Client: The target is a fimbrial-type adhesion domain-containing protein from Enterobacterales. How does a 65-residue minibinder grip a site made mostly of loops, where polar groups already have water for a partner?

Target: MKLSKITLCLASAAFMLSANAFAAGDNTSGSLHATGQILDATCTIDSNQLNQSISLGNIPVSAVTVVSPGAVVAQQDINFTFTNCPTSLTGLGVRFNYTADPAGNYLPNTGDAEGVLVGISSTHDNTALASGAVVNSEDYDASNGGDATVHAKANVYRVDSSVPTGGSIDSISQIVIVYN

Starting binder: DDYDVVILVVEMKDGRFRAHVYIKLKDDNGNVIKMTRYTLYAGKTAKDLEELIRRAYALAYRKVQ

Consultant: It has to offer contacts that repay the loss of that water. All structures and binding changes here come from computation, not measurement.

Client: The first trial changes the binder by Ile7→Gly/Tyr22→Phe/Ala60→Gly, in strand 1, strand 2 and the helix.

Consultant: That is a predicted loss. Neither version has a reliable placement on the target, so contacts cannot explain it. The starting binder remains the parent sequence, the best so far, on which each trial builds.

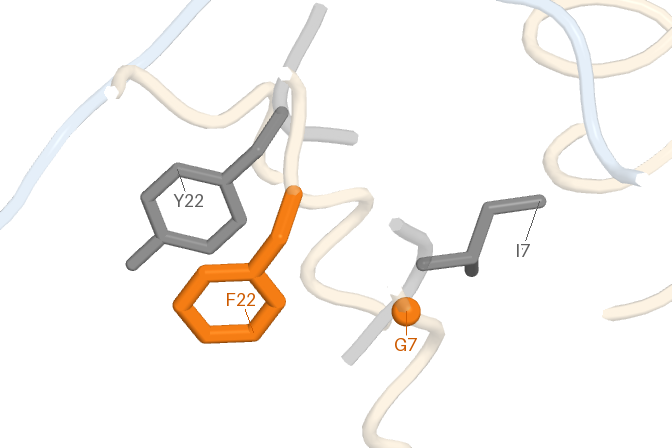
Ile7→Gly and Tyr22→Phe, with old side chains gray and new ones orange; target residues, blue in close-ups, are too distant to appear. Each close-up shows one of several predicted models, with close polar atoms joined by dashes; the text goes by what most predictions agree on, which may be fewer bonds.

Client: What about Leu8→Phe/His20→Lys/Tyr41→Arg, one in each strand?

Consultant: A large predicted gain, and all three carry forward. A defined complex emerges, with Phe8 against the target's Cys9, Ala11, Asp101, Pro102 and Pro108. Lys20 forms a salt bridge with target Asp101, and Arg41 with Asp112 and Glu114. Covering prolines and pairing charges both plausibly help, though no substitution can take sole credit.

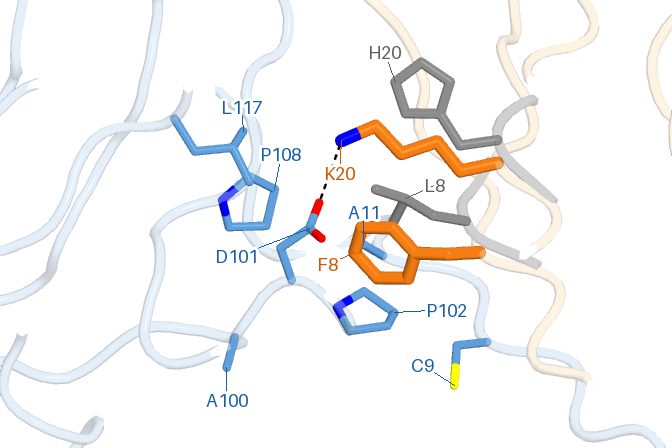
Leu8→Phe and His20→Lys near target Asp101, Pro102 and Pro108.

Client: And Val9→Met/Lys20→Asp/Arg37→Asn, also across the strands?

Consultant: They are predicted to destabilize the complex greatly, leaving its arrangement uncertain. In the parent sequence, Val9 makes backbone hydrogen bonds to target Cys9 and Ala11, Lys20 pairs with Asp101, and Arg37 with Glu114 and Asp160. Removing two positive charges and adding a negative one probably suits this acidic surface poorly.

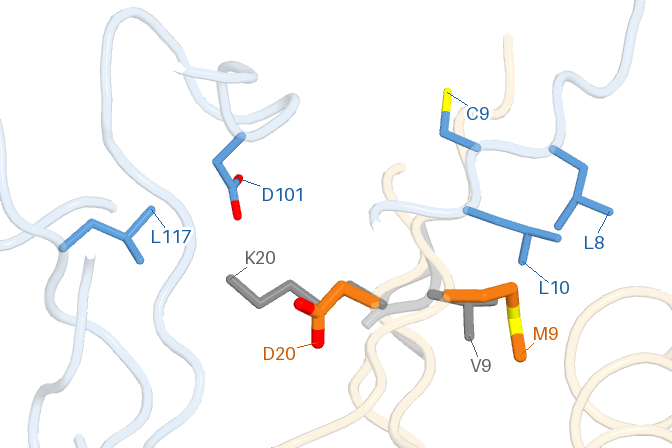
Val9→Met and Lys20→Asp near target Cys9, Leu10 and Asp101.

Client: How does Asp1→Tyr/Asp4→Glu/Tyr22→Val fare?

Consultant: The predicted loss is large, with no dependable docking. Asp1, in a loop, only grazes the target, and Asp4, in strand 1, rests on target Lys5. Tyr22 hydrogen-bonds to target Asp101 and lies against Pro102 and Ala103. Valine has neither its hydroxyl nor its ring, which may be the main cost.

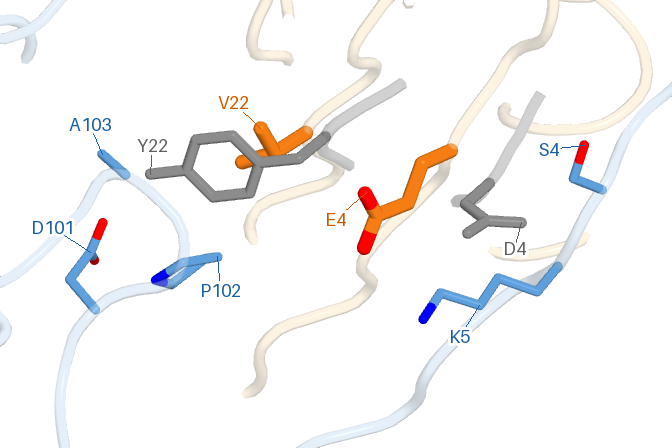
Tyr22→Val and Asp4→Glu near target Lys5, Asp101 and Pro102.

Client: What happens with Tyr22→Ile/Thr39→Lys/Tyr61→Leu?

Consultant: Again a large predicted loss, and the binder has no settled position. Besides Tyr22's contacts, this disturbs Thr39 in strand 3, against target Glu114, and Tyr61 in the helix, against target Leu3 and Ile6. Adding a lysine near an acid evidently guarantees nothing.

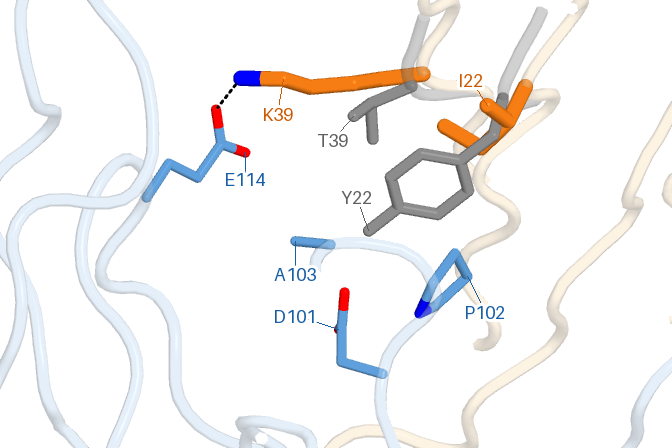
Tyr22→Ile and Thr39→Lys near target Asp101, Pro102 and Glu114.

Client: And Val9→Trp/Arg37→His?

Consultant: The pair is predicted to destabilize the complex. The binder shifts, and Trp9 keeps none of valine's steady contacts. His37 hydrogen-bonds to target Asp160 and Ser162, but as a shorter, mostly neutral residue it does not replace arginine's salt bridges. Either substitution could be responsible.

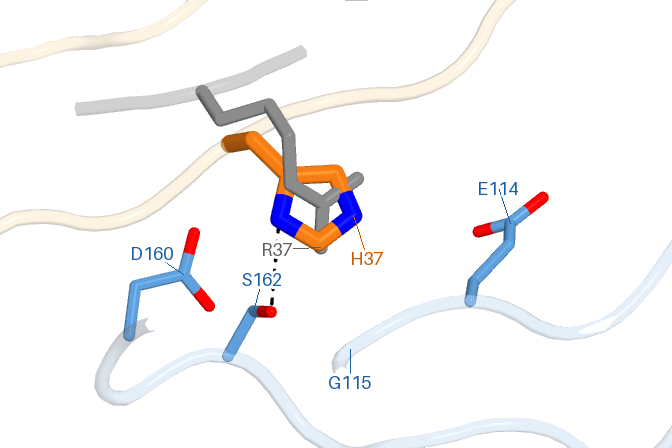
Arg37→His near target Glu114, Asp160 and Ser162.

Client: What of Met35→Asn/Arg41→Ile, both in strand 3?

Consultant: Predicted binding is about unchanged, so the parent sequence stays. Asn35 loses methionine's contact with target Ala103, and Ile41 gives up the salt bridges to Asp112 and Glu114. The binder's Arg37 gains a hydrogen bond to target Ser162, which may compensate. Not every salt bridge appears essential.

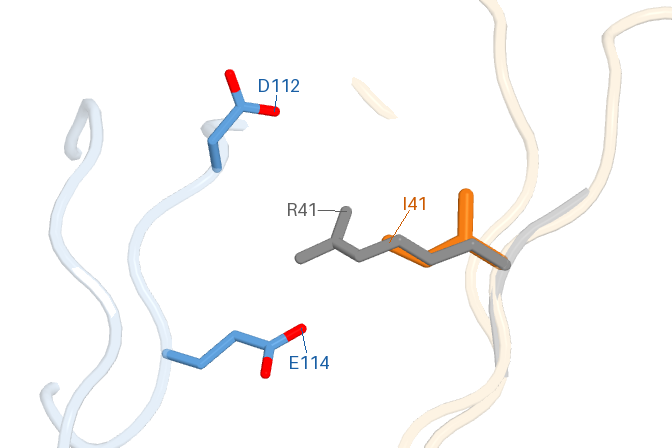
Arg41→Ile near target Asp112 and Glu114.

Client: What does Val10→Gln do in strand 1?

Consultant: It brings a large predicted gain and joins the parent sequence. Valine leans on target Phe15, whereas glutamine hydrogen-bonds to the backbone of Asn109. Its longer, polar side chain seems to anchor that loop. Elsewhere, the binder's Lys24 gains a hydrogen bond to the target's Pro102 backbone, and binder Asp14 no longer sits near the like charge of target Asp112.

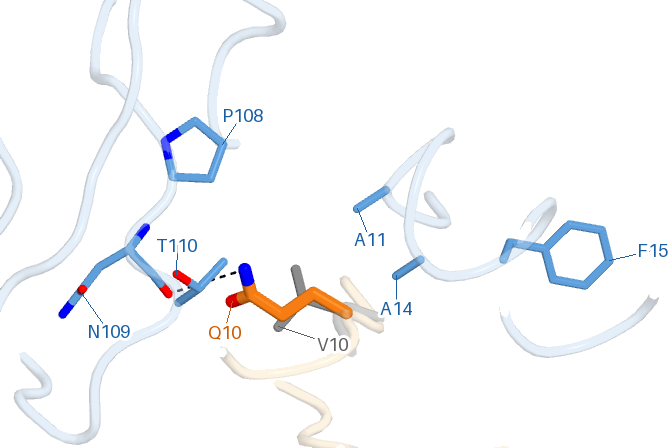
Val10→Gln near target Phe15, Pro108 and Asn109.

Client: And Lys20→Gln in strand 2?

Consultant: That gives a predicted loss. The salt bridge to target Asp101 disappears, and glutamine merely brushes Glu114. The binder's Tyr22 also loses packing against target Asp101 and Pro102. Since this substitution stands alone, it suggests that polarity without charge is insufficient here.

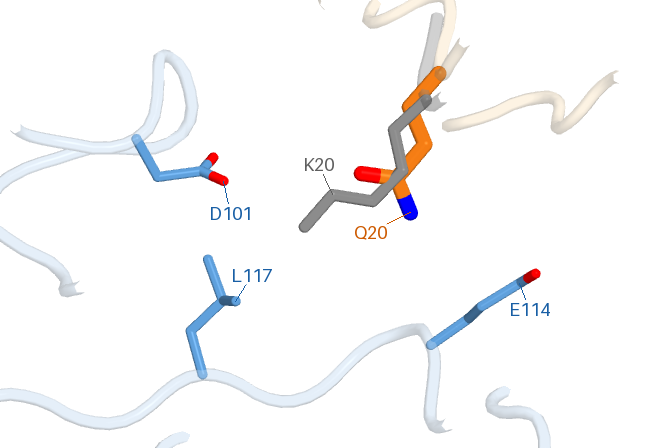
Lys20→Gln near target Asp101, Glu114 and Leu117.

Client: How about Met35→Tyr?

Consultant: It is predicted to destabilize the complex substantially. In the current parent sequence, Met35 nestles against target Ala103 and Asp160, with a backbone hydrogen bond to Ser161. Tyrosine only skims Pro102 and Ala103, and binder Lys24 loses its hydrogen bond. The ring is probably too bulky to let the strand sit close.

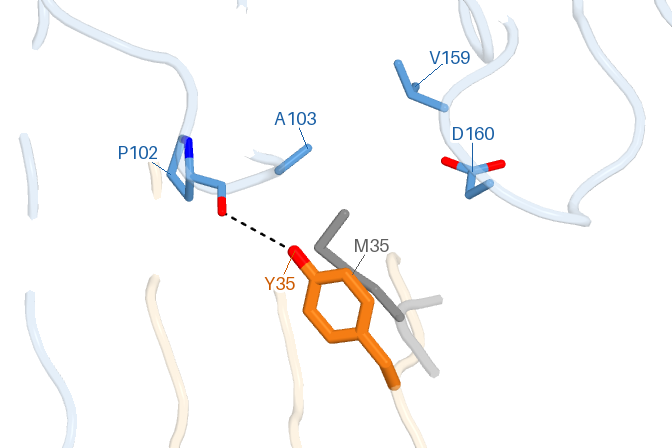
Met35→Tyr near target Pro102, Ala103 and Asp160.

Client: And Ile7→Lys/Met35→Ile?

Consultant: Together they are predicted to stabilize the complex, and both are kept. Ile35 preserves methionine's contacts, while Lys7 gives up isoleucine's packing and backbone bonds along target residues 6 to 9. The binder's Arg18 gains a salt bridge to target Glu114 and a hydrogen bond to the Asp112 backbone. The benefit may therefore be indirect, and it cannot be assigned to either substitution.

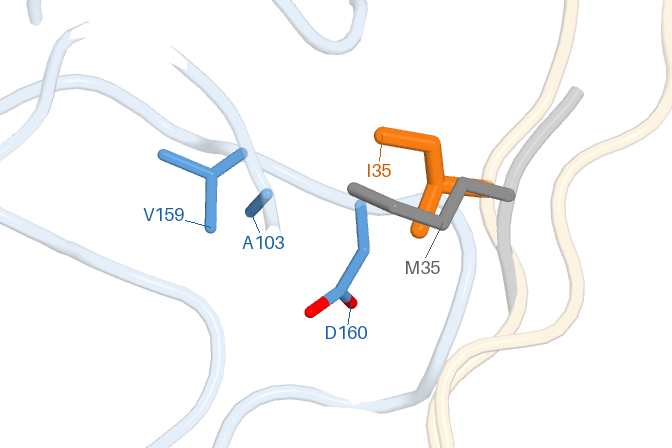
Met35→Ile near target Ala103, Val159 and Asp160.

Client: What about Arg37→Gln?

Consultant: The result is a large predicted loss. Arg37 bridges the target's Glu114 and Asp160 and hydrogen-bonds with Ser162 and the Val163 backbone. Glutamine retains only glancing contact. Arginine's reach, charge and multiple hydrogen-bond donors appear to let it engage two target loops at once.

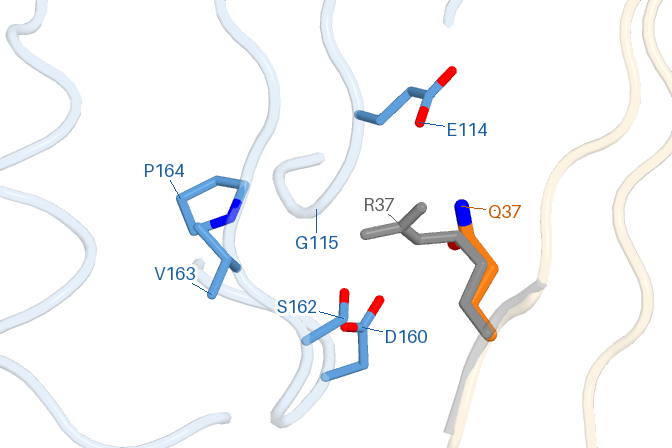
Arg37→Gln near target Glu114, Asp160, Ser162 and Val163.

Client: And Glu11→Met/Lys13→Arg/Arg16→Gln, around the loop between strands 1 and 2?

Consultant: Here there is a predicted loss. Position 11 hardly meets the target either way, and Arg13 keeps lysine's backbone bond to target Thr110 and salt bridge to Asp170. Gln16 loses the salt bridge to target Asp112, and binder Arg18 takes up that acid while losing hydrogen bonds to the target backbone. The missing charge at 16 is a likely but unproven cause.

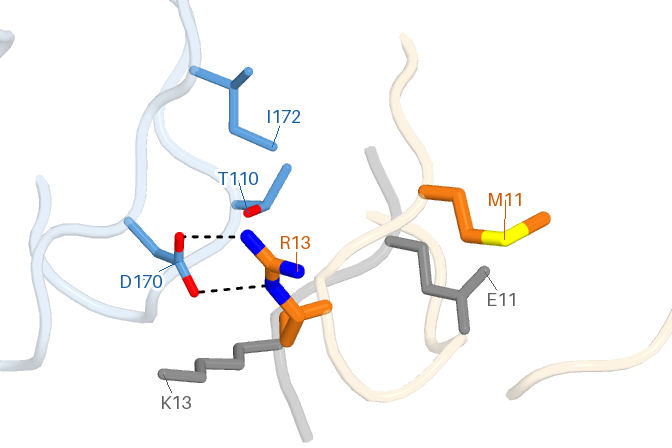
Lys13→Arg and Glu11→Met near target Thr110 and Asp170.

Client: What does Ile35→Leu do?

Consultant: The prediction is essentially neutral, and isoleucine stays. Leucine makes the same contacts with target Ala103, Asp160 and Ser161, so the exact branching seems unimportant for an aliphatic side chain of this size.

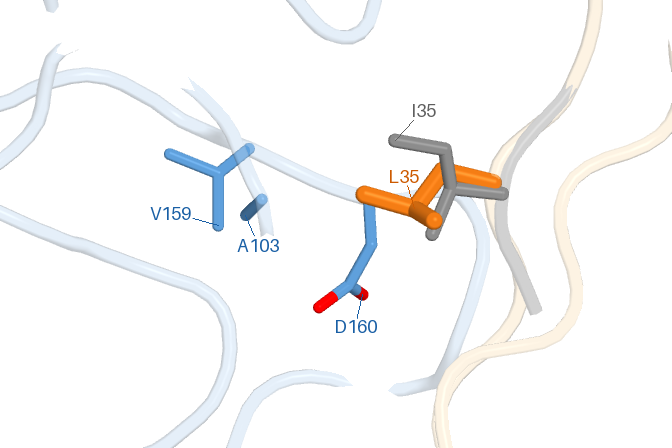
Ile35→Leu near target Ala103, Val159 and Asp160.

Client: And Met12→His/Arg37→Asp?

Consultant: A large predicted loss, with no trustworthy model of the complex. Met12, in strand 1, had rested against target Asp112. Aspartate at 37 would put negative charge beside target Glu114 and Asp160, so repulsion is plausible, though histidine may contribute.

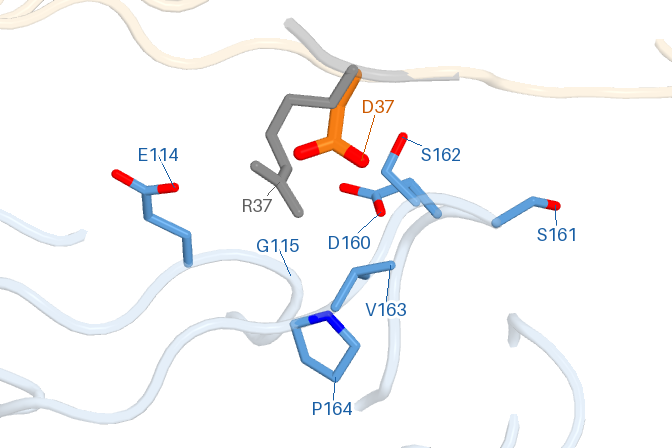
Arg37→Asp near target Glu114, Asp160 and Ser162.

Client: How does Lys13→Trp/Ile35→Val/Arg37→Trp turn out?

Consultant: It is predicted to destabilize the complex severely, and the docking becomes uncertain. Tryptophans cannot supply the salt bridges that Lys13 makes to target Asp170 and Arg37 to Glu114 and Asp160. Valine's own effect is impossible to separate.

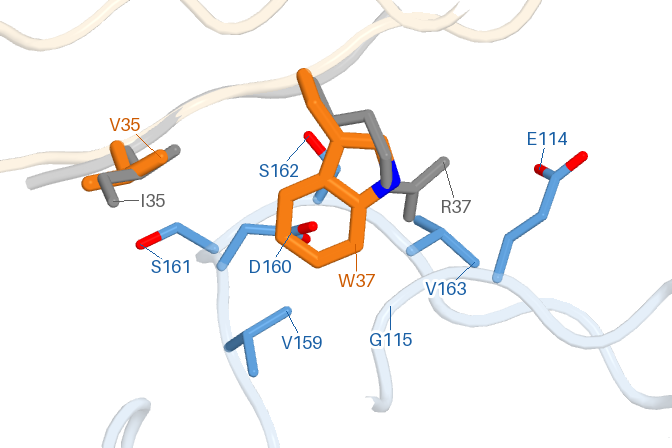
Arg37→Trp and Ile35→Val near target Glu114, Val159 and Asp160.

Client: And Arg16→Asn/Tyr22→Trp, both in strand 2?

Consultant: They produce a large predicted loss. Asn16 drops the salt bridge to target Asp112. Trp22 still covers target Pro102 and Ala103 but lacks tyrosine's hydrogen bond to Asp101. Both acids lose a partner, which probably explains the result.

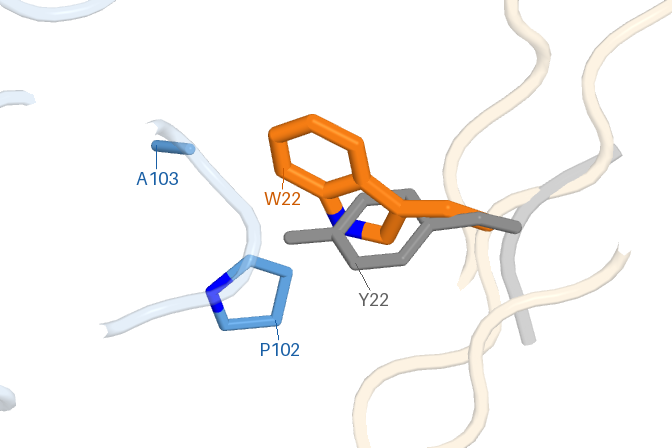
Tyr22→Trp near target Pro102 and Ala103.

Client: Which design is best overall?

Consultant: The one carrying Ile7→Lys/Leu8→Phe/Val10→Gln/His20→Lys/Met35→Ile/Tyr41→Arg. It shows a large predicted gain over the start, with a confidently modelled interface.

Final binder: DDYDVVKFVQEMKDGRFRAKVYIKLKDDNGNVIKITRYTLRAGKTAKDLEELIRRAYALAYRKVQ

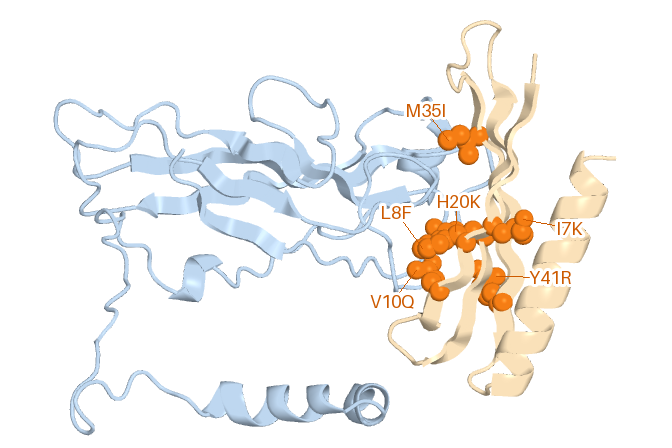
The final complex, with the target pale blue, the binder pale orange and side chains that differ from the start as orange spheres.

Client: So what does this target want from a binder?

Consultant: The predictions favor a sheet that presents well-placed positive charges to the target's acidic loops. The clearest cases are Arg37, between target Glu114 and Asp160, and Lys20, facing Asp101. Lys13, Arg16 and Arg18 pair with target Asp170, Asp112 and Glu114 respectively, though none is tested alone, and Arg41 looks more dispensable.

They also favor glutamine at binder position 10, bonding to the target's Asn109 backbone, and a medium aliphatic residue at 35, against Ala103 and Asp160. Phe8 and Tyr22 cover the region around target Pro102, with the tyrosine also bonding to Asp101, although the evidence for both comes from combined substitutions. They argue against neutralizing or reversing the charge at 20 or 37, placing a bulky ring at 35 and, less certainly, replacing Arg16 or Tyr22.